Q: How does a small protein grip a site made largely of strands, where exposed backbone needs hydrogen-bond partners and greasy side chains lie among charged ones? The target is a bacterial putative auto-transporter adhesin head GIN domain-containing protein, or possibly one domain of it, and the design is a 63-residue minibinder.

Target: MELVSDTTNKIEIVCGEKLFEDIEIAIKDGILSLDHHLTAKWSRNYSKIILRLHSKPFERINIRKPAKVFNSDVYKGNSFSLIDWGKFSEVDLTLNVEYCLIAMSSDNFGQFKIKGKAVSANLWGWGSANVRADSLITENCEVLHRGMGDVYVKAQNHLKVDMQFTGNIFYSGNPSEITIVQRLGTGNIYKLN

Starting binder: DMVRIILELGGPDIRIAKARAWRADGTPMPPPPVDNDYDFDAVPDDDLSDDDRDLRRRVRRFR

Predicted starting complex, target first:
């Protein structure tokens, strides 16, 4: 059963009943944090929190355990941040923002699909996550890549990269400026058509 | 068995105003406790690696 309402200020969380007994939900200063302390060695899908975003005033989400995060409608706002410490999270978001940050922990193997548009986007990647932001139309895009995963982006004006390990960056769009802050390690940057 | 939780947010500080929960068959449940005053960044996390402590620091400064 889905609660059908207008597009305001609701967050839908779906999880297994045993996880529900241990779930921790906190919010302070516009930052949502989700955690639990269940130590059962189950399938990743059995332990995952499903987070569906209906709210538009949310500026930051802090995921401490594996979660599936998606929005029903395009998130429109000034800024949006998602920080994933959950290691195996699945994130599928459509944004229309001025600023965004998508960041993930050093042992992350998650899947991130980010779509829509942003004036400035920041993708801070650690670990082996797959980051598909090539359907996120950005004016300015910064990639701090300290991991092994592949990162796909689209930048129309400025692409700034800081590459510190083995993961590659693939970009589309026709940025007028590309800044390479560092290229340590073996990762490369490739232009896609 | 899946449980659905709906959090309704309110106010300029974006607080949780109401929480409701149901089983998959629509049976109401007591909602989980929610903490409107928890500061994740104020609590030490002894399990973070040096790289992840650096990430937390960068995220704090990004605000």
């Amino acid at each position: 059963m889905e609660l059908v309402s207008d597009t305001t200020n609701k967050i839908e969380i779906v999880c297994g009943e045993k996880l529900f007994e241990d779930i921790e939900i906190a919010i302070k200063d516009g930052i949502l944090s989700l955690d639990h302390h269940l130590t059962a060695k189950w399938s990743r899908n059995y332990s995952k929190i499903i987070l569906r975003l209906h709210s538009k005033p949310f500026e930051r989400i802090n995921i401490r355990k594996p979660a599936k995060v998606f929005n029903s409608d395009v998130y429109k706002g000034n800024s949006f941040s998602l920080i994933d410490w959950g290691k195996f999270s699945e994130v599928d978001l459509t944004l229309n923002v001025e600023y965004c940050l998508i960041a993930m922990s050093s042992d992350n193997f998650g899947q991130f699909k980010i779509k829509g548009k942003a004036v400035s986007a920041n993708l801070w990647g650690w670990g082996s996550a797959n980051v598909r932001a090539d359907s996120l139309i950005t004016e300015n895009c910064e990639v701090l890549h300290r991991g092994m995963g592949d990162v796909y982006v689209k930048a129309q004006n400025h692409l700034k990269v800081d590459m510190q390990f083995t993961g590659n960056i693939f970009y589309s769009g026709n940025p007028s400026e590309i800044t390479i802050v560092q290229r340590l390690g073996t990762g490369n940057i490739y232009k896609l058509n | 068995d899946m449980v659905r939780i709906i959090l309704e947010l309110g106010g300029p500080d974006i607080r949780i105003a109401k929480a409701r929960a149901w089983r998959a068959d629509g049976t109401p449940m007591p909602p989980p406790p929610v903490d409107n005053d928890y500061d994740f960044d104020a609590v030490p996390d002894d399990d973070l690696s040096d790289d992840d402590r650096d990430l937390r620091r960068r995220v704090r400064r990004f605000r």

A: The binder's first strand pairs with the target backbone from I11 to C15, a long loop follows target I25 and I27, and a helix lies across target W85, W124 and W126. All structures and effects on binding here are computed, not measured, reflecting how a structure prediction model judges the interface.

Q: With that design as the parent, what does editing the binder to D13N+F40T+F62Q do?

A: Predicted affinity is about unchanged. T40 trades phenylalanine's contact with target R64 for a spot around target K28 and I31, hydrogen bonding to their backbone. Q62 leaves target L101 but bonds to target Y99, and N13 makes no lasting contact. Gains and losses may cancel.

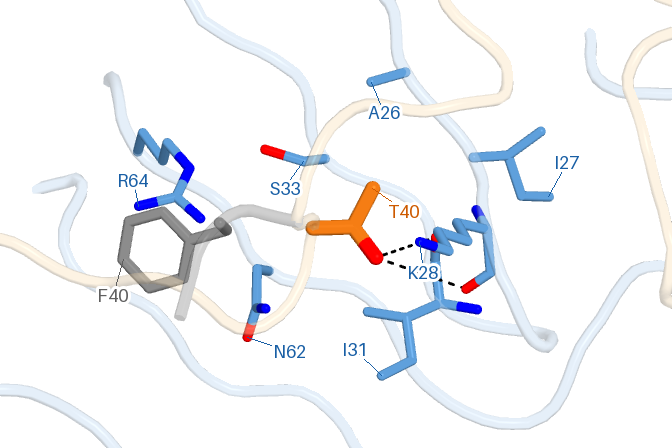
F40T near target K28, I31 and R64, with the old side chain gray, the new one orange and target residues blue. Each close-up shows one of several predicted models, with close polar atoms joined by dashes; only those that persist from model to model count as bonds in the text.

Q: What about I5R+D37I+V59D?

A: This mutant ranks far worse, and the model cannot place it reliably. In the parent, I5 lies against target I13 and F20, and V59 against target I83 and W124, while D37 only grazes the target. Putting charge into greasy patches is a plausible cause, though no edit is isolated.

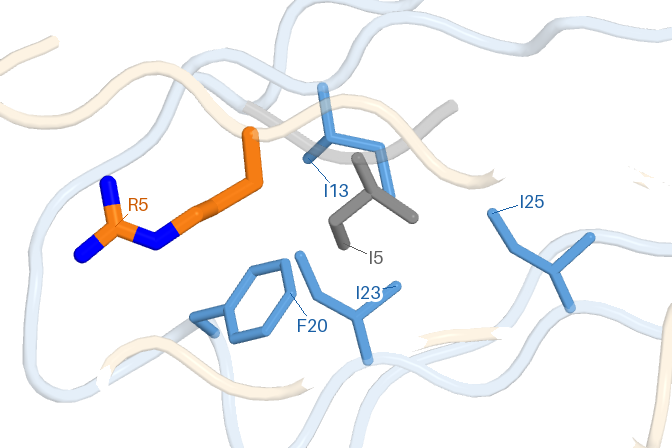
I5R beside target I13, F20, I23 and I25.

Q: And L7V+D35I+V59L?

A: It ranks level with the parent. V7 keeps its backbone bond to target I11 but no longer reaches target I13 and I25. I35 preserves the backbone bonds to target I25 and I27, which need no particular side chain, and L59 covers target I83 and W124 as valine does.

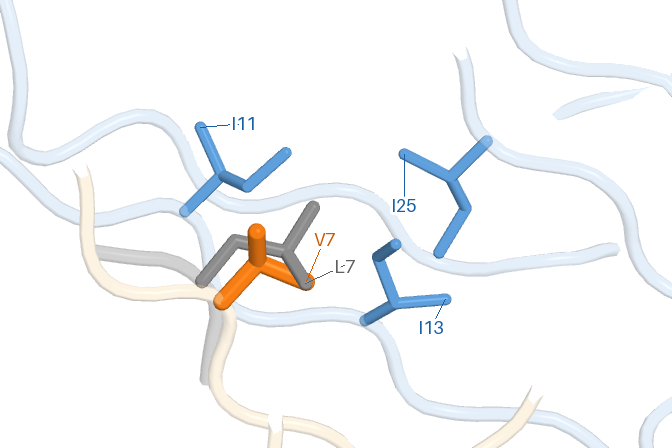
L7V with target I11, I13 and I25.

Q: What does F62Y do alone?

A: No real change in affinity is expected. The ring still rests on target L101 and W124, although contact with target N122 goes and binder V59 slips off target W124. The added hydroxyl finds no evident partner.

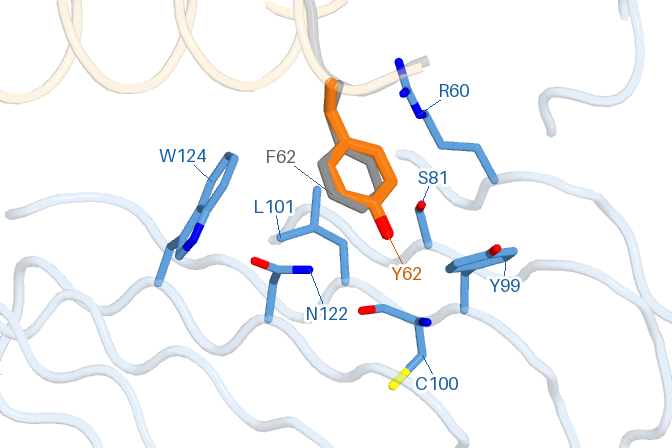
F62Y among target L101, N122 and W124.

Q: How does D1Q+R4M+P32T fare?

A: It performs like the parent in silico. Q1 removes a negative charge near target E17 while keeping the backbone bond, and M4 gives up the salt bridge to target E12. T32 holds target F20 but loses target I23. The electrostatic changes may offset each other, or both be minor.

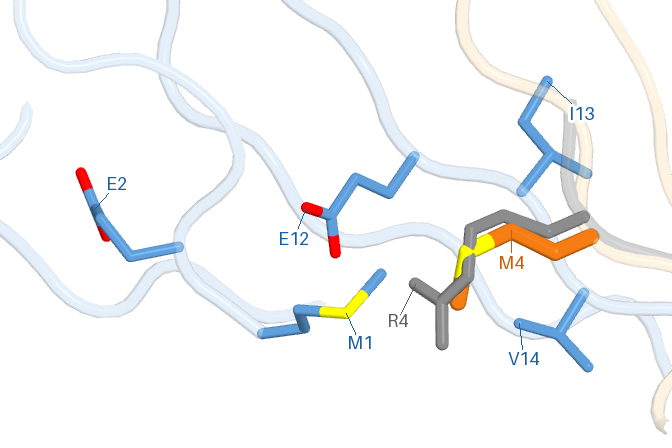
R4M near target E12 and V14.

Q: What happens with I5Y+L7V+E8P?

A: It is predicted to diminish binding, and no dependable bound structure emerges. All these edits fall in the strand that pairs with the target. Proline lacks a backbone NH and suits strands poorly, while tyrosine may crowd target I13 and F20. Either seems a likelier cause than L7V, which appeared in a neutral mutant.

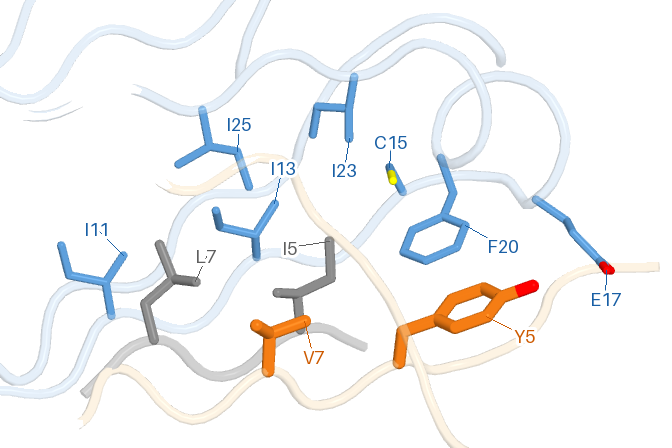
I5Y and L7V, laid onto the parent's pose, near target I11, I13, F20 and I25.

Q: And I6F+M29A+D51S?

A: Predicted affinity holds steady. F6 still leans on target E12, and even the small A29 reaches target F20. S51 exchanges the salt bridge with target R146 for a hydrogen bond to target W126, so that bridge appears dispensable here.

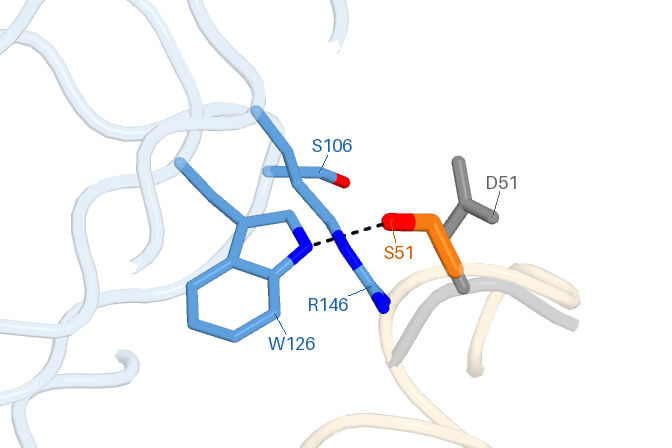
D51S with target S106, W126 and R146.

Q: What about R4I by itself?

A: The ranking hardly moves. Isoleucine abandons target E12 and V14, salt bridge included, and touches target L3 instead. Together with the R4M mutant, this suggests the charge pair adds little, as is common for exposed salt bridges.

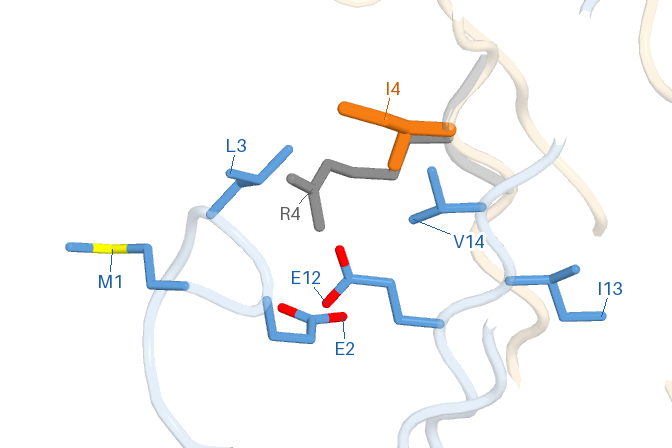
R4I near target L3, E12 and V14.

Q: What does F40D do?

A: It is expected to leave affinity much the same. Where the ring lay against target R64, aspartate forms a salt bridge with it and hydrogen bonds to target S33 and N62. These may only repay the cost of shedding water from a carboxylate.

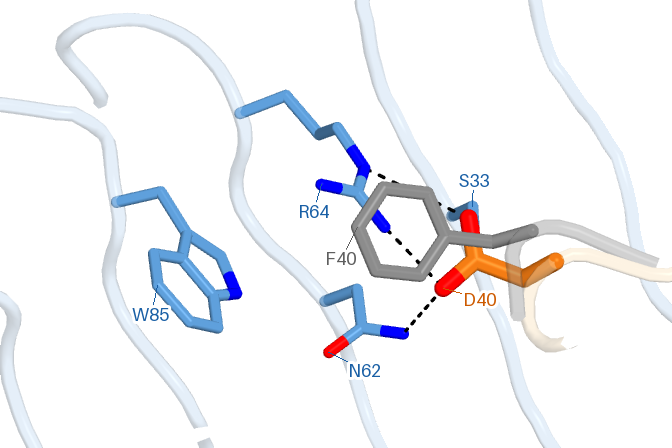
F40D with target S33, N62 and R64.

Q: And V59R?

A: It ranks alongside the parent. Arginine loses target W124 but keeps target I83 and hydrogen bonds to target S81, while binder L55 picks up target W124. Its long aliphatic stem can probably cover the greasy surface and hold the charge clear, which a short aspartate could not.

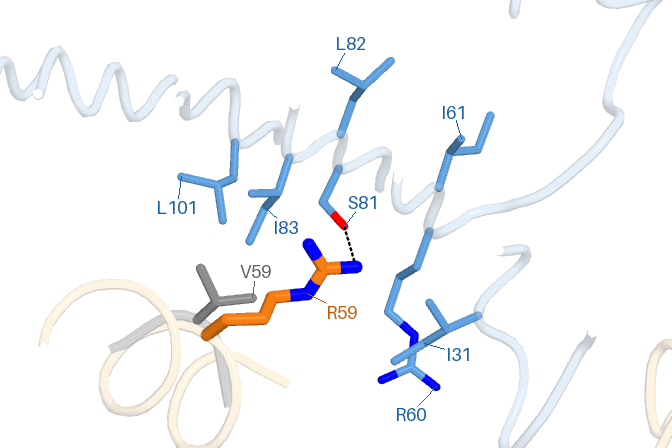
V59R near target R60, S81 and I83.

Q: What comes of M2R?

A: It is expected to enhance affinity, and becomes the parent. Methionine touched target V14, C15 and G16, whereas arginine touches only V14, which binder R4 now leaves. The contacts do not explain the gain. Extra positive charge near the acidic target E12 and E17 might help, but no new salt bridge appears.

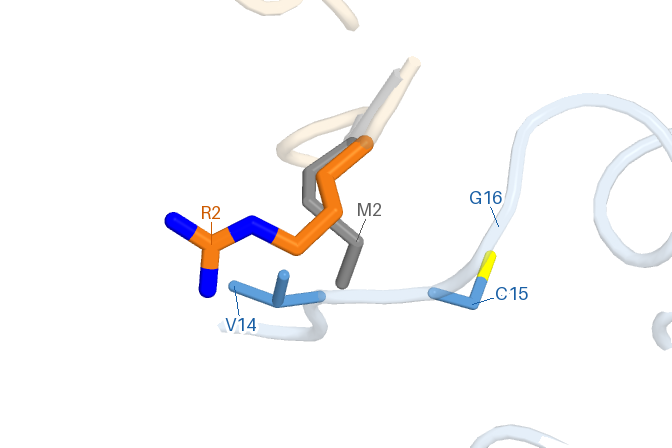
M2R beside target V14, C15 and G16.

Q: On that parent, what about L9P+N36Y+F62Y?

A: This mutant outperforms in silico and is carried forward. P9 loses the backbone bond to target N9 but still touches it and target F58, and may stiffen the loop just past the strand. Y36 settles against target I27, which asparagine only brushed. Y62 stays on target L101 and W124. Since F62Y alone was neutral, the other edits are likelier contributors, though neither is isolated.

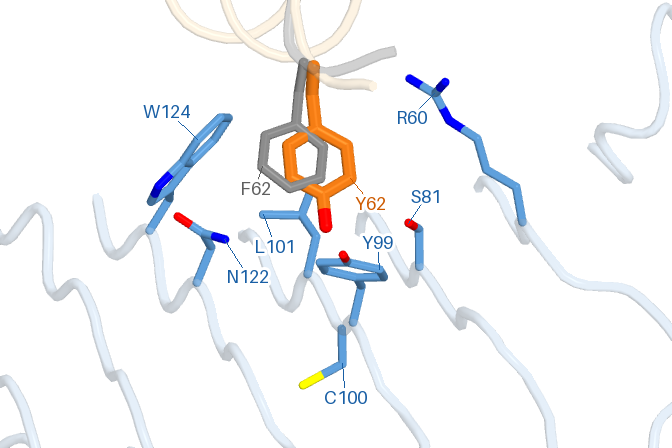
F62Y with target L101, N122 and W124.

Q: How about P32Y+V34G+D52H?

A: Predicted affinity decreases sharply, so the parent stays. Y32 keeps target F20, I23 and I25 and even adds hydrogen bonds to the target backbone. But G34 loses its hold on target I25 and I27, and H52 forfeits the hydrogen bonds to target S106. Those losses, or a floppier loop without proline and with glycine, could be responsible.

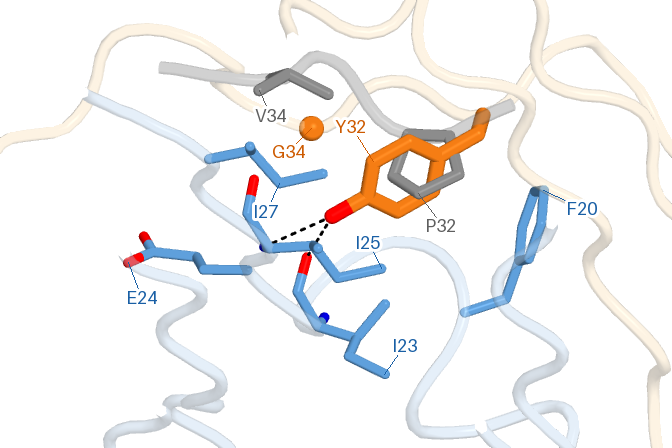
P32Y and V34G along target F20, I23, I25 and I27.

Q: And V43F+P44D+D54E?

A: It neither outperforms nor underperforms in silico. F43 and D44 make no persistent contact, and the longer E54 loses the salt bridge to target R146. Binder R15 gains one with target D29, which may compensate.

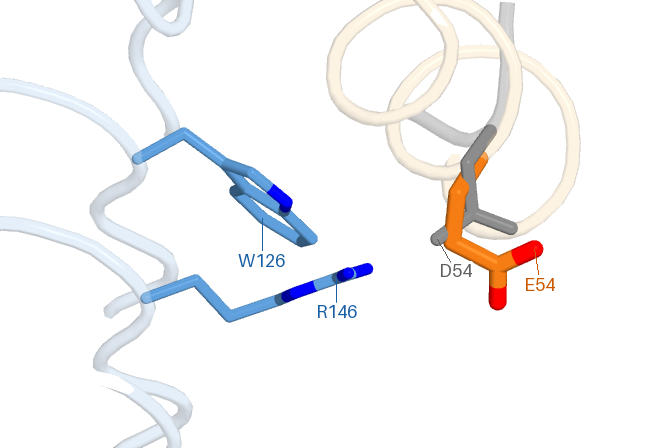
D54E near target W126 and R146.

Q: What does D1N+I6V+L55W do?

A: It is expected to reduce affinity. N1 keeps the backbone bond to target E17, while V6 largely withdraws from target K10 and E12. W55 retains target W85 and W126 and spreads to target I83, A103 and M104, yet distant contacts fade, including binder A21 with target F20. The bulky ring may shift the binder, or the shorter V6 may be the cost.

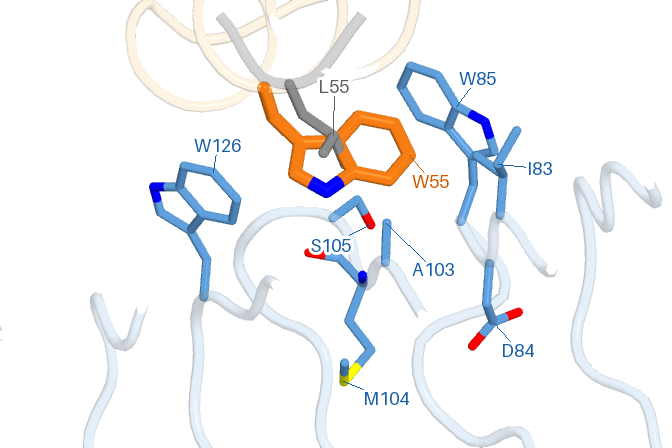
L55W among target I83, W85, M104 and W126.

Q: What about D35N?

A: Predicted binding is essentially unaltered. Asparagine keeps the backbone bonds to target I25 and I27 and the contact with target A26. As with isoleucine here, the main chain seems to do the work.

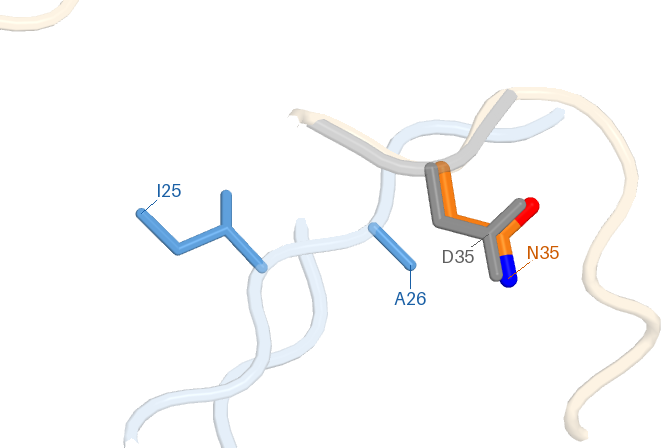
D35N beside target I25 and A26.

Q: And I14G+V43F+V59L?

A: It is predicted to boost binding and becomes the parent. L59 reaches target W124 as well as I83, where the previous parent's valine touched only I83. F43 now lies against target R64. G14 gives up target G30, perhaps freeing the loop, since binder I16 regains target I27. V43F and V59L each appeared in neutral mutants, so the gain may need G14 or this combination.

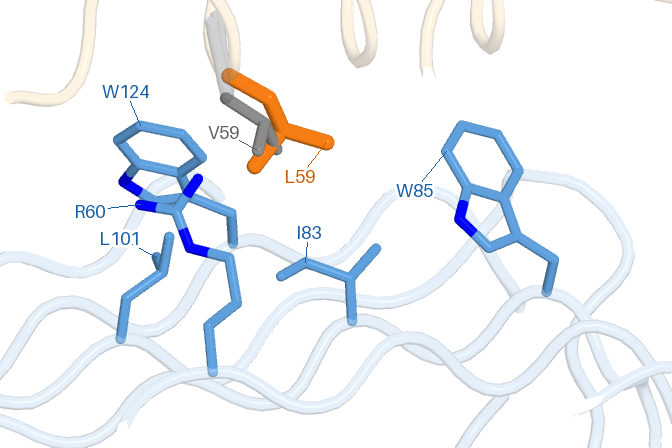
V59L with target I83, L101 and W124.

Q: What happens with L7I+M29L+D51T?

A: It ranks far worse. I7 keeps its backbone bond, but its side chain moves from target I11 toward I13 and F58. L29 still touches target F20. T51 loses the salt bridge to target R146 and its backbone bond to target W126. Mutants carrying V7 or S51 were neutral on the starting design, so neither branching at 7 nor the lost bridge is a sufficient explanation, and the cause stays uncertain.

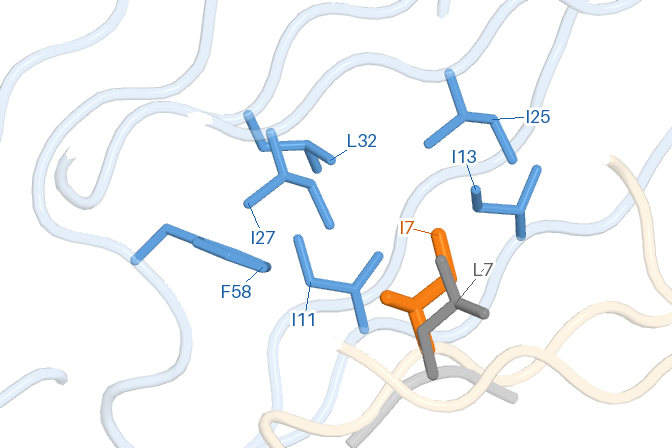
L7I among target I11, I13, I25 and F58.

Q: Which design comes out best overall?

A: The one carrying M2R+L9P+I14G+N36Y+V43F+V59L+F62Y. It ranks far better than the start, with a confidently predicted interface.

Final binder: DRVRIILEPGGPDGRIAKARAWRADGTPMPPPPVDYDYDFDAFPDDDLSDDDRDLRRRLRRYR

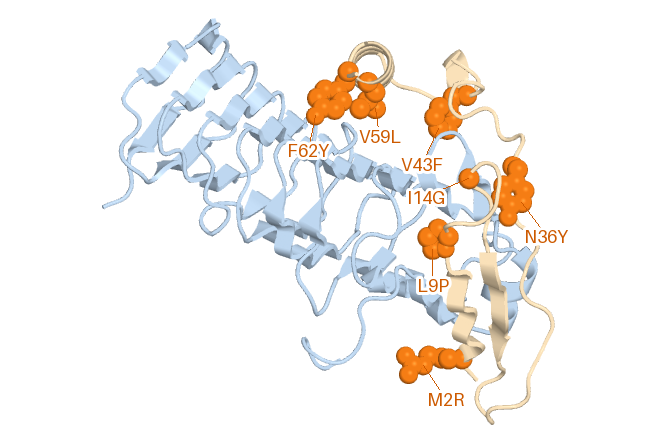
The final complex, with the target pale blue, the binder pale orange and side chains that differ from the start as orange spheres.

Q: So what does this target want from a binder?

A: The predictions favor a strand paired through the backbone at binder positions 3, 5 and 7, with aliphatic side chains facing target I11, I13, F20 and I25. They favor arginine at 2, the only gain traced to a single edit, and proline at 9 as part of a combination. In the loop, they favor P32, V34 and Y36 over the target's greasy stretch from F20 to I27, with backbone bonds from 35. Around the helix, they favor D52 bonding to target S106, and L55, R58, L59 and an aromatic ring at 62 covering target W85, W124 and W126.

Positions 4, 35 and 40 accept varied side chains, and individual salt bridges seem to matter little. The changes to avoid are known only from combinations: charge or bulk at 5, proline within the strand, stripping the side chain from 34, losing D52, tryptophan at 55, aspartate at 59, and L7I+M29L+D51T together. Added contacts alone do not ensure higher predicted affinity.